Biochemist: The target is the MIF4G domain-containing protein from Oxyuridae: MSENRKQQLQVDALGVLSGIPAEKLADHLHQRWLSDECFYRLPAMILAHLYRVDESDGTLMSCCLMHLLSDFRARDSIRKTSPLMFRNSVKVLAEMFSVYRNFDAVVSECLNVPLFVSLQMLADKTASEKDIQVLAEILSSHGILLSTVKPKLCDDLVIQVRNHLCDSNFTSTTRRLLLKINDLWTYNWELDSAPECILSFYGKTSKEPEEVEPKPQKRFQYMEQESVV

The starting nanobody, numbered sequentially along its chain, is: QVQLVESGGGLVQPGGSLRLSCAASGFIFKYGILNWYRQVPGQGLEWVTSILLDGTALYADSVKGRFTVSRDNPKSTVSLQMNSLKPEDTGVYYCMARKVFRPKGRHWGQGTQVTVSS

Folding the sequences together gives this model.
Amino acid sequence: MSENRKQQLQVDALGVLSGIPAEKLADHLHQRWLSDECFYRLPAMILAHLYRVDESDGTLMSCCLMHLLSDFRARDSIRKTSPLMFRNSVKVLAEMFSVYRNFDAVVSECLNVPLFVSLQMLADKTASEKDIQVLAEILSSHGILLSTVKPKLCDDLVIQVRNHLCDSNFTSTTRRLLLKINDLWTYNWELDSAPECILSFYGKTSKEPEEVEPKPQKRFQYMEQESVV
Amino acid sequence: QVQLVESGGGLVQPGGSLRLSCAASGFIFKYGILNWYRQVPGQGLEWVTSILLDGTALYADSVKGRFTVSRDNPKSTVSLQMNSLKPEDTGVYYCMARKVFRPKGRHWGQGTQVTVSS
């Protein structure tokens, strides 16, 4: 999603917010973030925008925080009931952590355990292929942040990814994603630092022959667009 | 209109215990972060502990394992149990309340003196 479209979604969401009590809006956001696997970025984008314009009395942010903490406390029950809802809750937690870190150091510090415990659950002995895919997506999007906040715990997650790459019988699409995480980790979460052959491998889809791709001029587009949050 | 009143300070011997309490009025506790700070003689204001809306707590390294913060939202109180007190813990202890994400809206109590000496 382009930066201009993200800004327009934030503007549209503000229009809706003007007519809804903060507690009810937070409840609606919470129901959506648990049930809709594609919704996980919008709550964080709304809160980041409201903070930037200094329009919020903080009630919406507080209610969303309480929902995050409640989801974490109930994580085992949520996962047993619906692995999809658990995965969605962890995706939202990761997005919200990246936003709250800029707003409130106390909140950010208190979310470290919920975040890393939840991420570790996505790679535990009972993890499905979908769980590992979500972990890899979160690491791809937030690896710099995670390695800055808790470098040892972030390294432990990558080791768990390596263990699954070696031990689990996942699809080749999943294995490519896990391999990309290891390459990102090796190059300090800056894939531009990787050798050109590695960039080419991930810049081209599995539909193209990699060994006959000597045309280097097309690689720039993905890296410039993906680096902004 | 927001008022915070600390109590429970006093003189105690090294290794002793004290329990501080802070009562709030005019503040909506369920949306608040509650904090304890201390003014140690010859030093600036030092953060001691914070407790989140749901009871999740953070502690300064110097007090970890010895101090326990708790909150009672129905009674609008936050408490600090201080065990194994050291002379270095001597100071004026302040409670501070604020909403999450609103650092400018801090409300401070008047402070309560804690003295640890033989």

Structural biologist: All structures and outcomes here come from computation, not from experimental measurement.

Biochemist: What does the first trial, binder Arg98 to Tyr, do?

Structural biologist: It scores below the starting design, which remains our reference. In CDR3, arginine forms a salt bridge with target Asp104. Tyrosine hydrogen-bonds to that aspartate and touches target Val106, but probably cannot make up for the lost charge pairing.

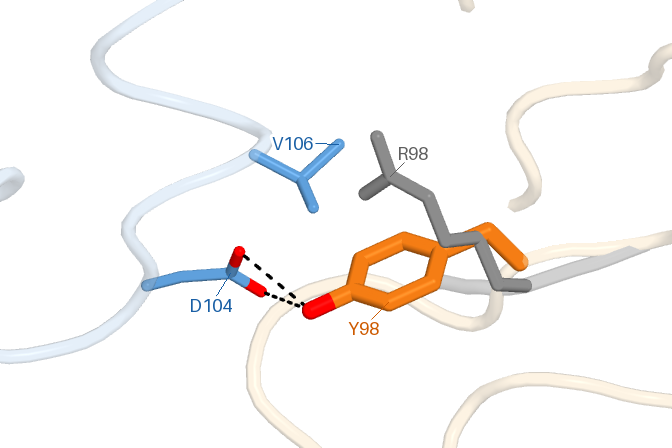
Arg98 to Tyr near target Asp104 and Val106, with the old side chain gray, the new orange and target residues blue. Here and below, any dashes link polar atoms that lie close in one sampled model; only those that persist from model to model count as bonds in the text.

Biochemist: And Tyr31 to Gly with Ile33 to Asn, in CDR1?

Structural biologist: That is a far poorer predicted binder, with no reliable placement. In the reference, Tyr31 hydrogen-bonds to target Glu23 and lies against Thr59 and Cys63, while Ile33 meets target Val106. Both edits remove nonpolar surface, so either could be responsible.

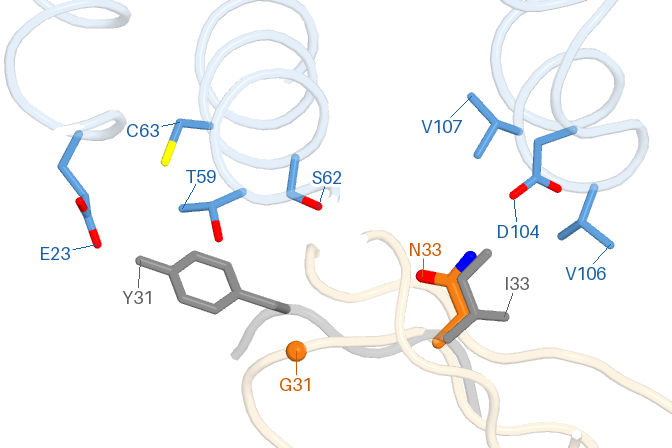
Tyr31 to Gly and Ile33 to Asn, overlaid on the reference pose near target Glu23, Cys63 and Val106.

Biochemist: What about Lys99 to Ile in CDR3?

Structural biologist: It underperforms badly in silico, and its docking is uncertain. The lysine only grazes target Asp57, so contacts alone don't explain this. Its charge may suit that acidic loop, or branched isoleucine may distort CDR3.

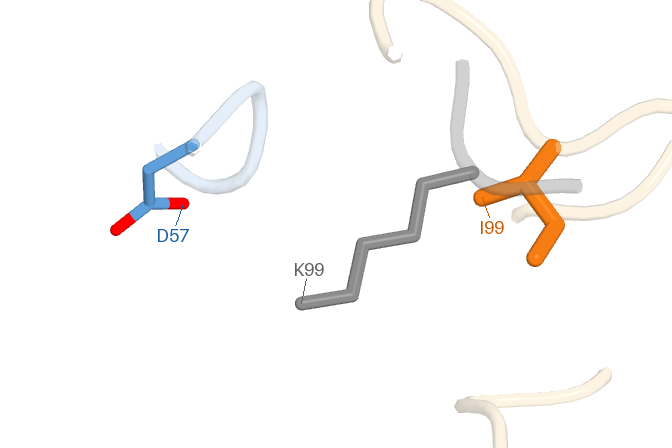
Lys99 to Ile beside target Asp57.

Biochemist: Suppose we change Tyr31 to Glu and Phe101 to Asp?

Structural biologist: The variant scores far below the reference, without a credible pose. Phe101, in CDR3, normally nestles among target Met61, Tyr100, Phe103 and Val107, its backbone hydrogen-bonding to Asp104. Burying a carboxylate there should be costly, and Glu31 could repel target Glu23, but the effects can't be separated.

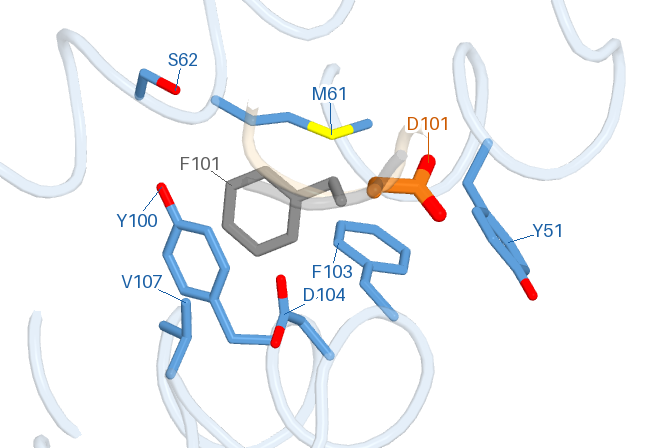
Phe101 to Asp among target Met61, Tyr100, Phe103 and Asp104.

Biochemist: How about Arg98 to Trp with Phe101 to Tyr?

Structural biologist: It is much less likely to bind, by the model, which finds no convincing arrangement. Tryptophan forfeits the salt bridge to target Asp104, and tyrosine brings a hydroxyl to a largely hydrophobic pocket. Either might do the damage.

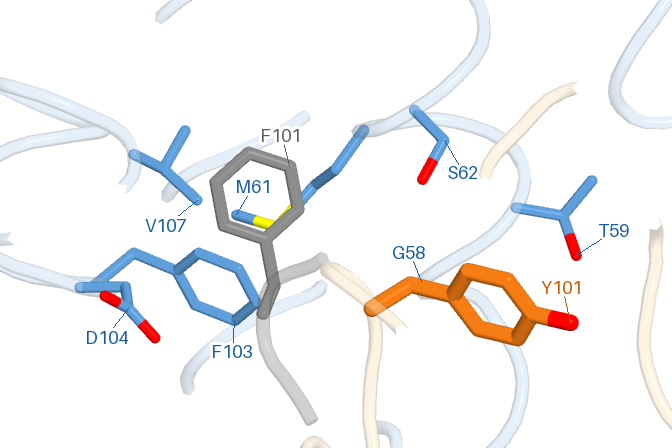
Phe101 to Tyr near target Met61, Phe103 and Val107.

Biochemist: What happens with Leu58 to His in CDR2?

Structural biologist: It is a poorer predicted binder. Leucine rests on target Glu109 and Cys110, whereas histidine merely brushes Glu109, and binder Thr56 also loses Cys110. This patch seems to prefer an aliphatic side chain to a polar ring.

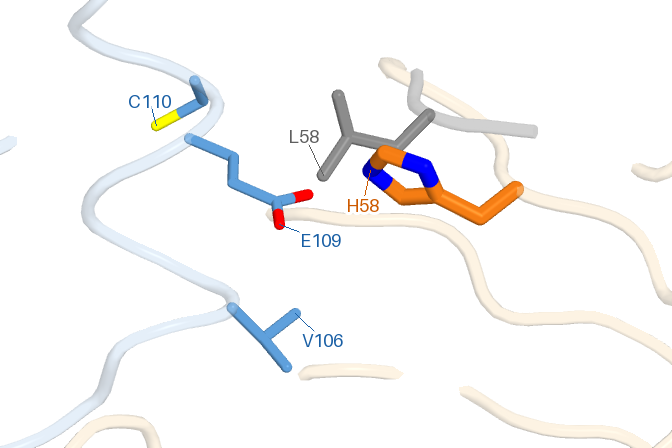
Leu58 to His beside target Glu109 and Cys110.

Biochemist: And Ile33 to Tyr with Val100 to Ser?

Structural biologist: The pair scores well below the reference and yields no trustworthy complex. Binder Val100, in CDR3, sits against target Leu65 and Val107, a greasy surface ill suited to serine. Tyrosine may also be too bulky beside target Val106.

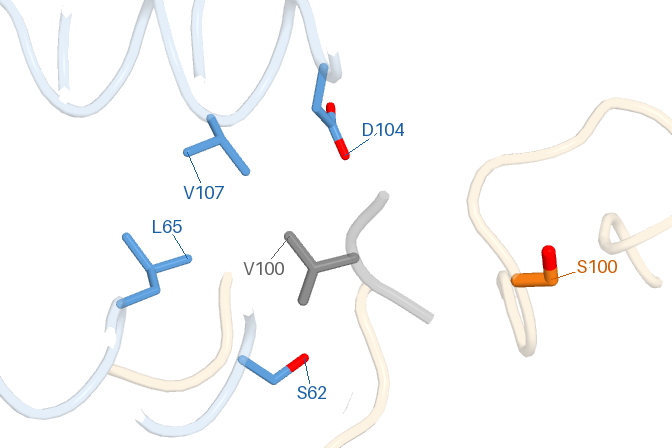
Val100 to Ser, overlaid on the reference pose near target Leu65 and Val107.

Biochemist: What of Leu52 to Ser with Asp54 to Asn, in CDR2?

Structural biologist: That scores about level with the reference, so neither edit is kept. Serine still reaches target Cys110. Asparagine retains target Leu69 but gives up Met66 and the salt bridge with Arg73. That bridge may matter little, or new contacts, such as binder Ser50 with target Val106, may compensate.

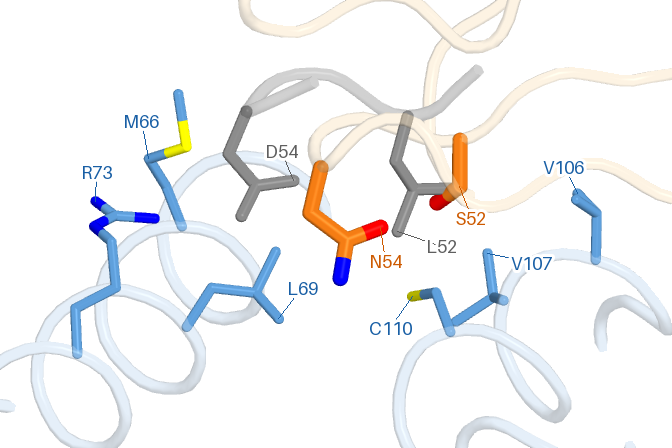
Leu52 to Ser and Asp54 to Asn near target Leu69, Arg73 and Cys110.

Biochemist: How does Tyr31 to His with Arg98 to Asp fare?

Structural biologist: It heavily underperforms in silico, with no dependable pose. Aspartate would face target Asp104 with a like charge, plausibly turning attraction into repulsion. Histidine may also fit less well against target Thr59 and Cys63.

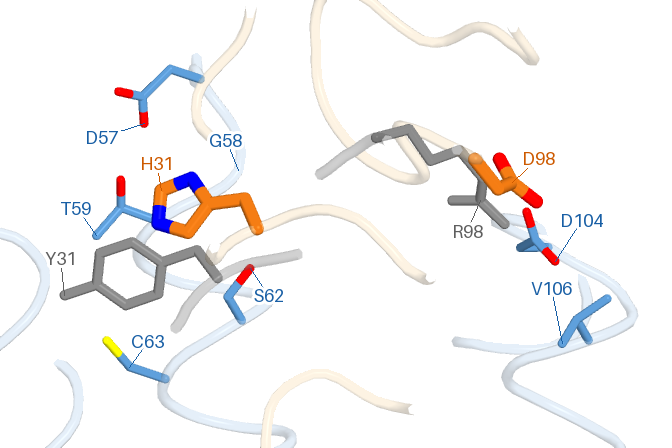
Tyr31 to His and Arg98 to Asp near target Thr59, Cys63 and Asp104.

Biochemist: What about Leu53 to Phe with Arg102 to Asn?

Structural biologist: This is a better predicted binder and becomes the reference. In CDR2, phenylalanine keeps leucine's contacts with target Ser62 and Met66 and adds Leu65. In CDR3, asparagine preserves the hydrogen bond to target Asp57's backbone but drops the one to Ser56. Fuller coverage of the hydrophobic helix face may explain the gain, though neither edit is tested alone.

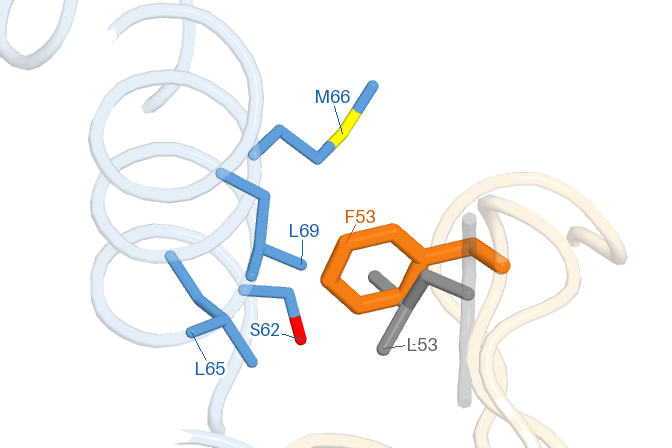
Leu53 to Phe against target Ser62, Leu65, Met66 and Leu69.

Biochemist: From there, Tyr31 to Gly with Leu52 to Tyr?

Structural biologist: It scores far below the new reference and cannot be placed reliably. Glycine strips away a ring that now also touches target Met66, while tyrosine at 52 could crowd target Cys110. Both Gly31 variants fare badly, but each carries another edit.

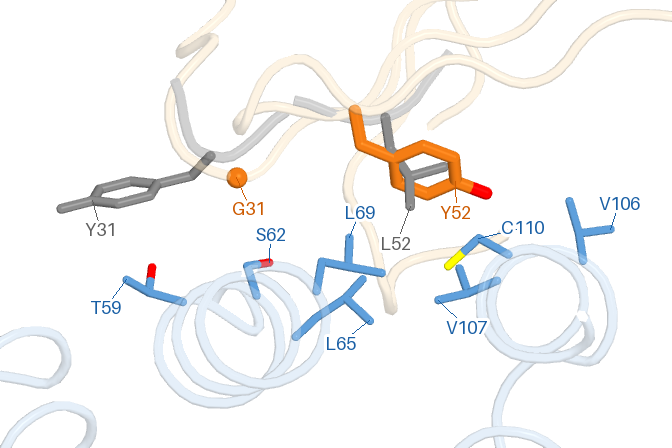
Tyr31 to Gly and Leu52 to Tyr near target Thr59, Ser62 and Cys110.

Biochemist: And Arg98 to Tyr on this reference?

Structural biologist: It is a much poorer predicted binder, this time without a believable pose. Losing the salt bridge to target Asp104 is again the likely cause, though the contacts don't explain the larger penalty.

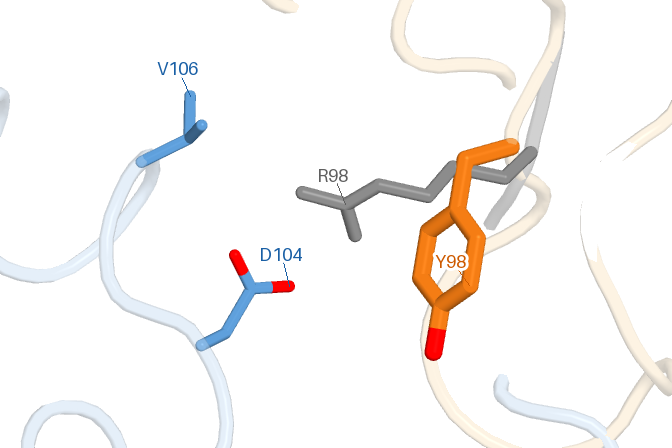
Arg98 to Tyr, overlaid on the reference pose near target Asp104 and Val106.

Biochemist: What does Phe101 to Met do?

Structural biologist: It outperforms the reference in silico and is carried forward. Methionine keeps the ring's current contacts with target Tyr51, Met61 and Phe103, plus the backbone hydrogen bond to Asp104, and also reaches target Val99 and Tyr100. A flexible hydrophobic chain presumably follows the pocket's shape more closely.

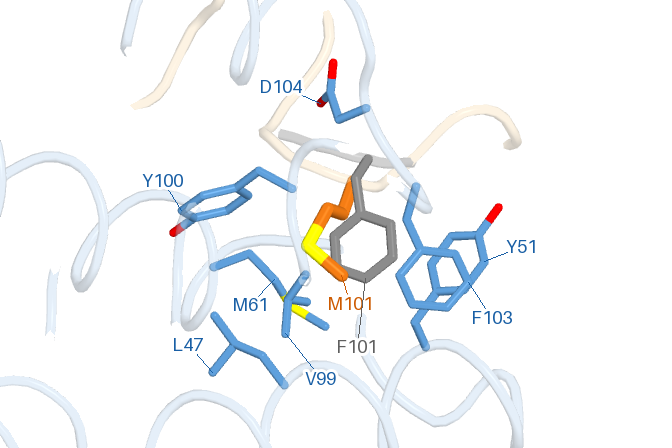
Phe101 to Met among target Tyr51, Met61, Val99, Tyr100 and Phe103.

Biochemist: How about Ile33 to Val with Leu52 to Ile?

Structural biologist: The variant is more likely to bind, by the model, so both edits join the reference. Position 33 only skims target Val106 and Val107, before and after. Ile52 retains target Cys110 and adds Leu69, which may help, although credit can't be assigned. The gain comes despite binder Asp54 losing its salt bridge with target Arg73.

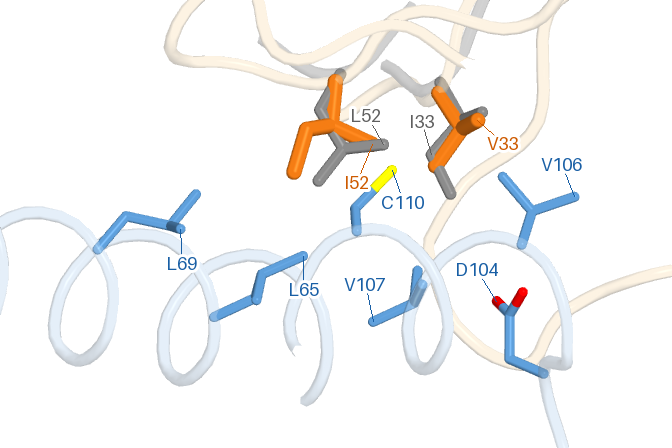
Ile33 to Val and Leu52 to Ile near target Leu69, Val106, Val107 and Cys110.

Biochemist: And Tyr31 to Leu with Asn102 to Ala?

Structural biologist: It scores about the same, and the reference stands. Leucine keeps target Ser62 and Cys63 but loses Glu23, Thr59 and Met66; alanine lets go of target Asp57. New contacts, binder Val100 with target Leu65 and binder Pro103 with target Tyr51, may offset this. Neither original side chain appears indispensable.

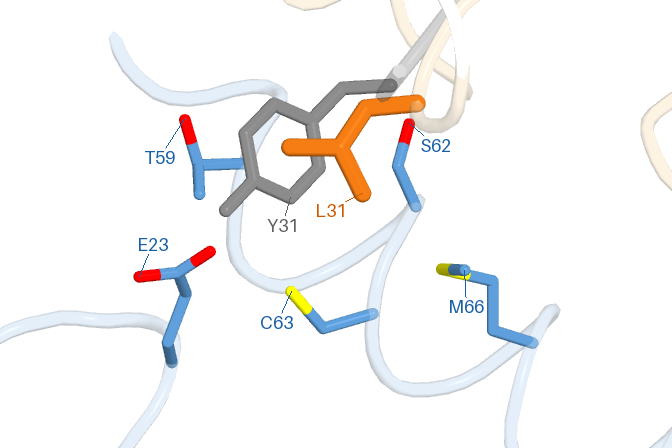
Tyr31 to Leu near target Glu23, Ser62 and Cys63.

Biochemist: Which design is best overall?

Structural biologist: The one with Val33, Ile52, Phe53, Met101 and Asn102, a far better predicted binder than the start, with a confidently modelled interface: QVQLVESGGGLVQPGGSLRLSCAASGFIFKYGVLNWYRQVPGQGLEWVTSIIFDGTALYADSVKGRFTVSRDNPKSTVSLQMNSLKPEDTGVYYCMARKVMNPKGRHWGQGTQVTVSS

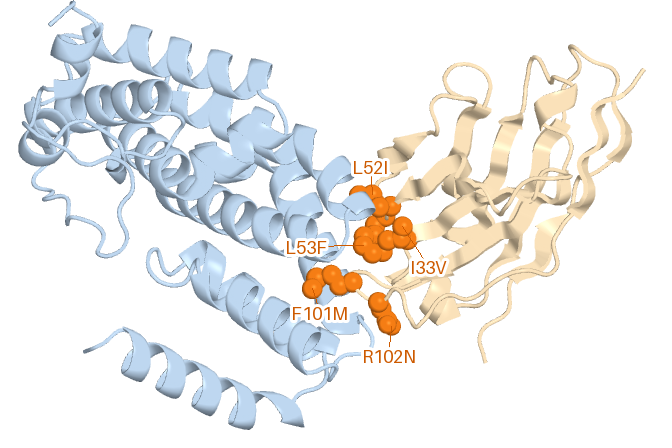
The final complex, with the target pale blue, the binder pale orange and side chains differing from the start as orange spheres.

Biochemist: So what does this target want from a binder?

Structural biologist: The predictions favor a hydrophobic center bordered by complementary charges. Binder position 101 does best with methionine in the pocket formed by target Tyr51, Met61, Val99, Tyr100 and Phe103, with binder Val100 alongside. Binder Phe53 and Ile52 cover the target's Leu65, Met66, Leu69 and Cys110, and binder Leu58 extends that cover toward target Glu109. Position 31 seems to need a sizeable side chain, tyrosine or leucine, against target Ser62 and Cys63.

Around that center, the model favors binder Arg98 opposite target Asp104, and binder Lys99, which pairs with target Asp57 in the final design. The salt bridge to target Arg73 looks optional.

Avoid replacing Arg98 or Lys99, or putting histidine at 58. On weaker evidence from paired edits, also avoid glycine at 31, acids at 31 or 101, polar groups at 100 or 101, and large rings at 33 or 52.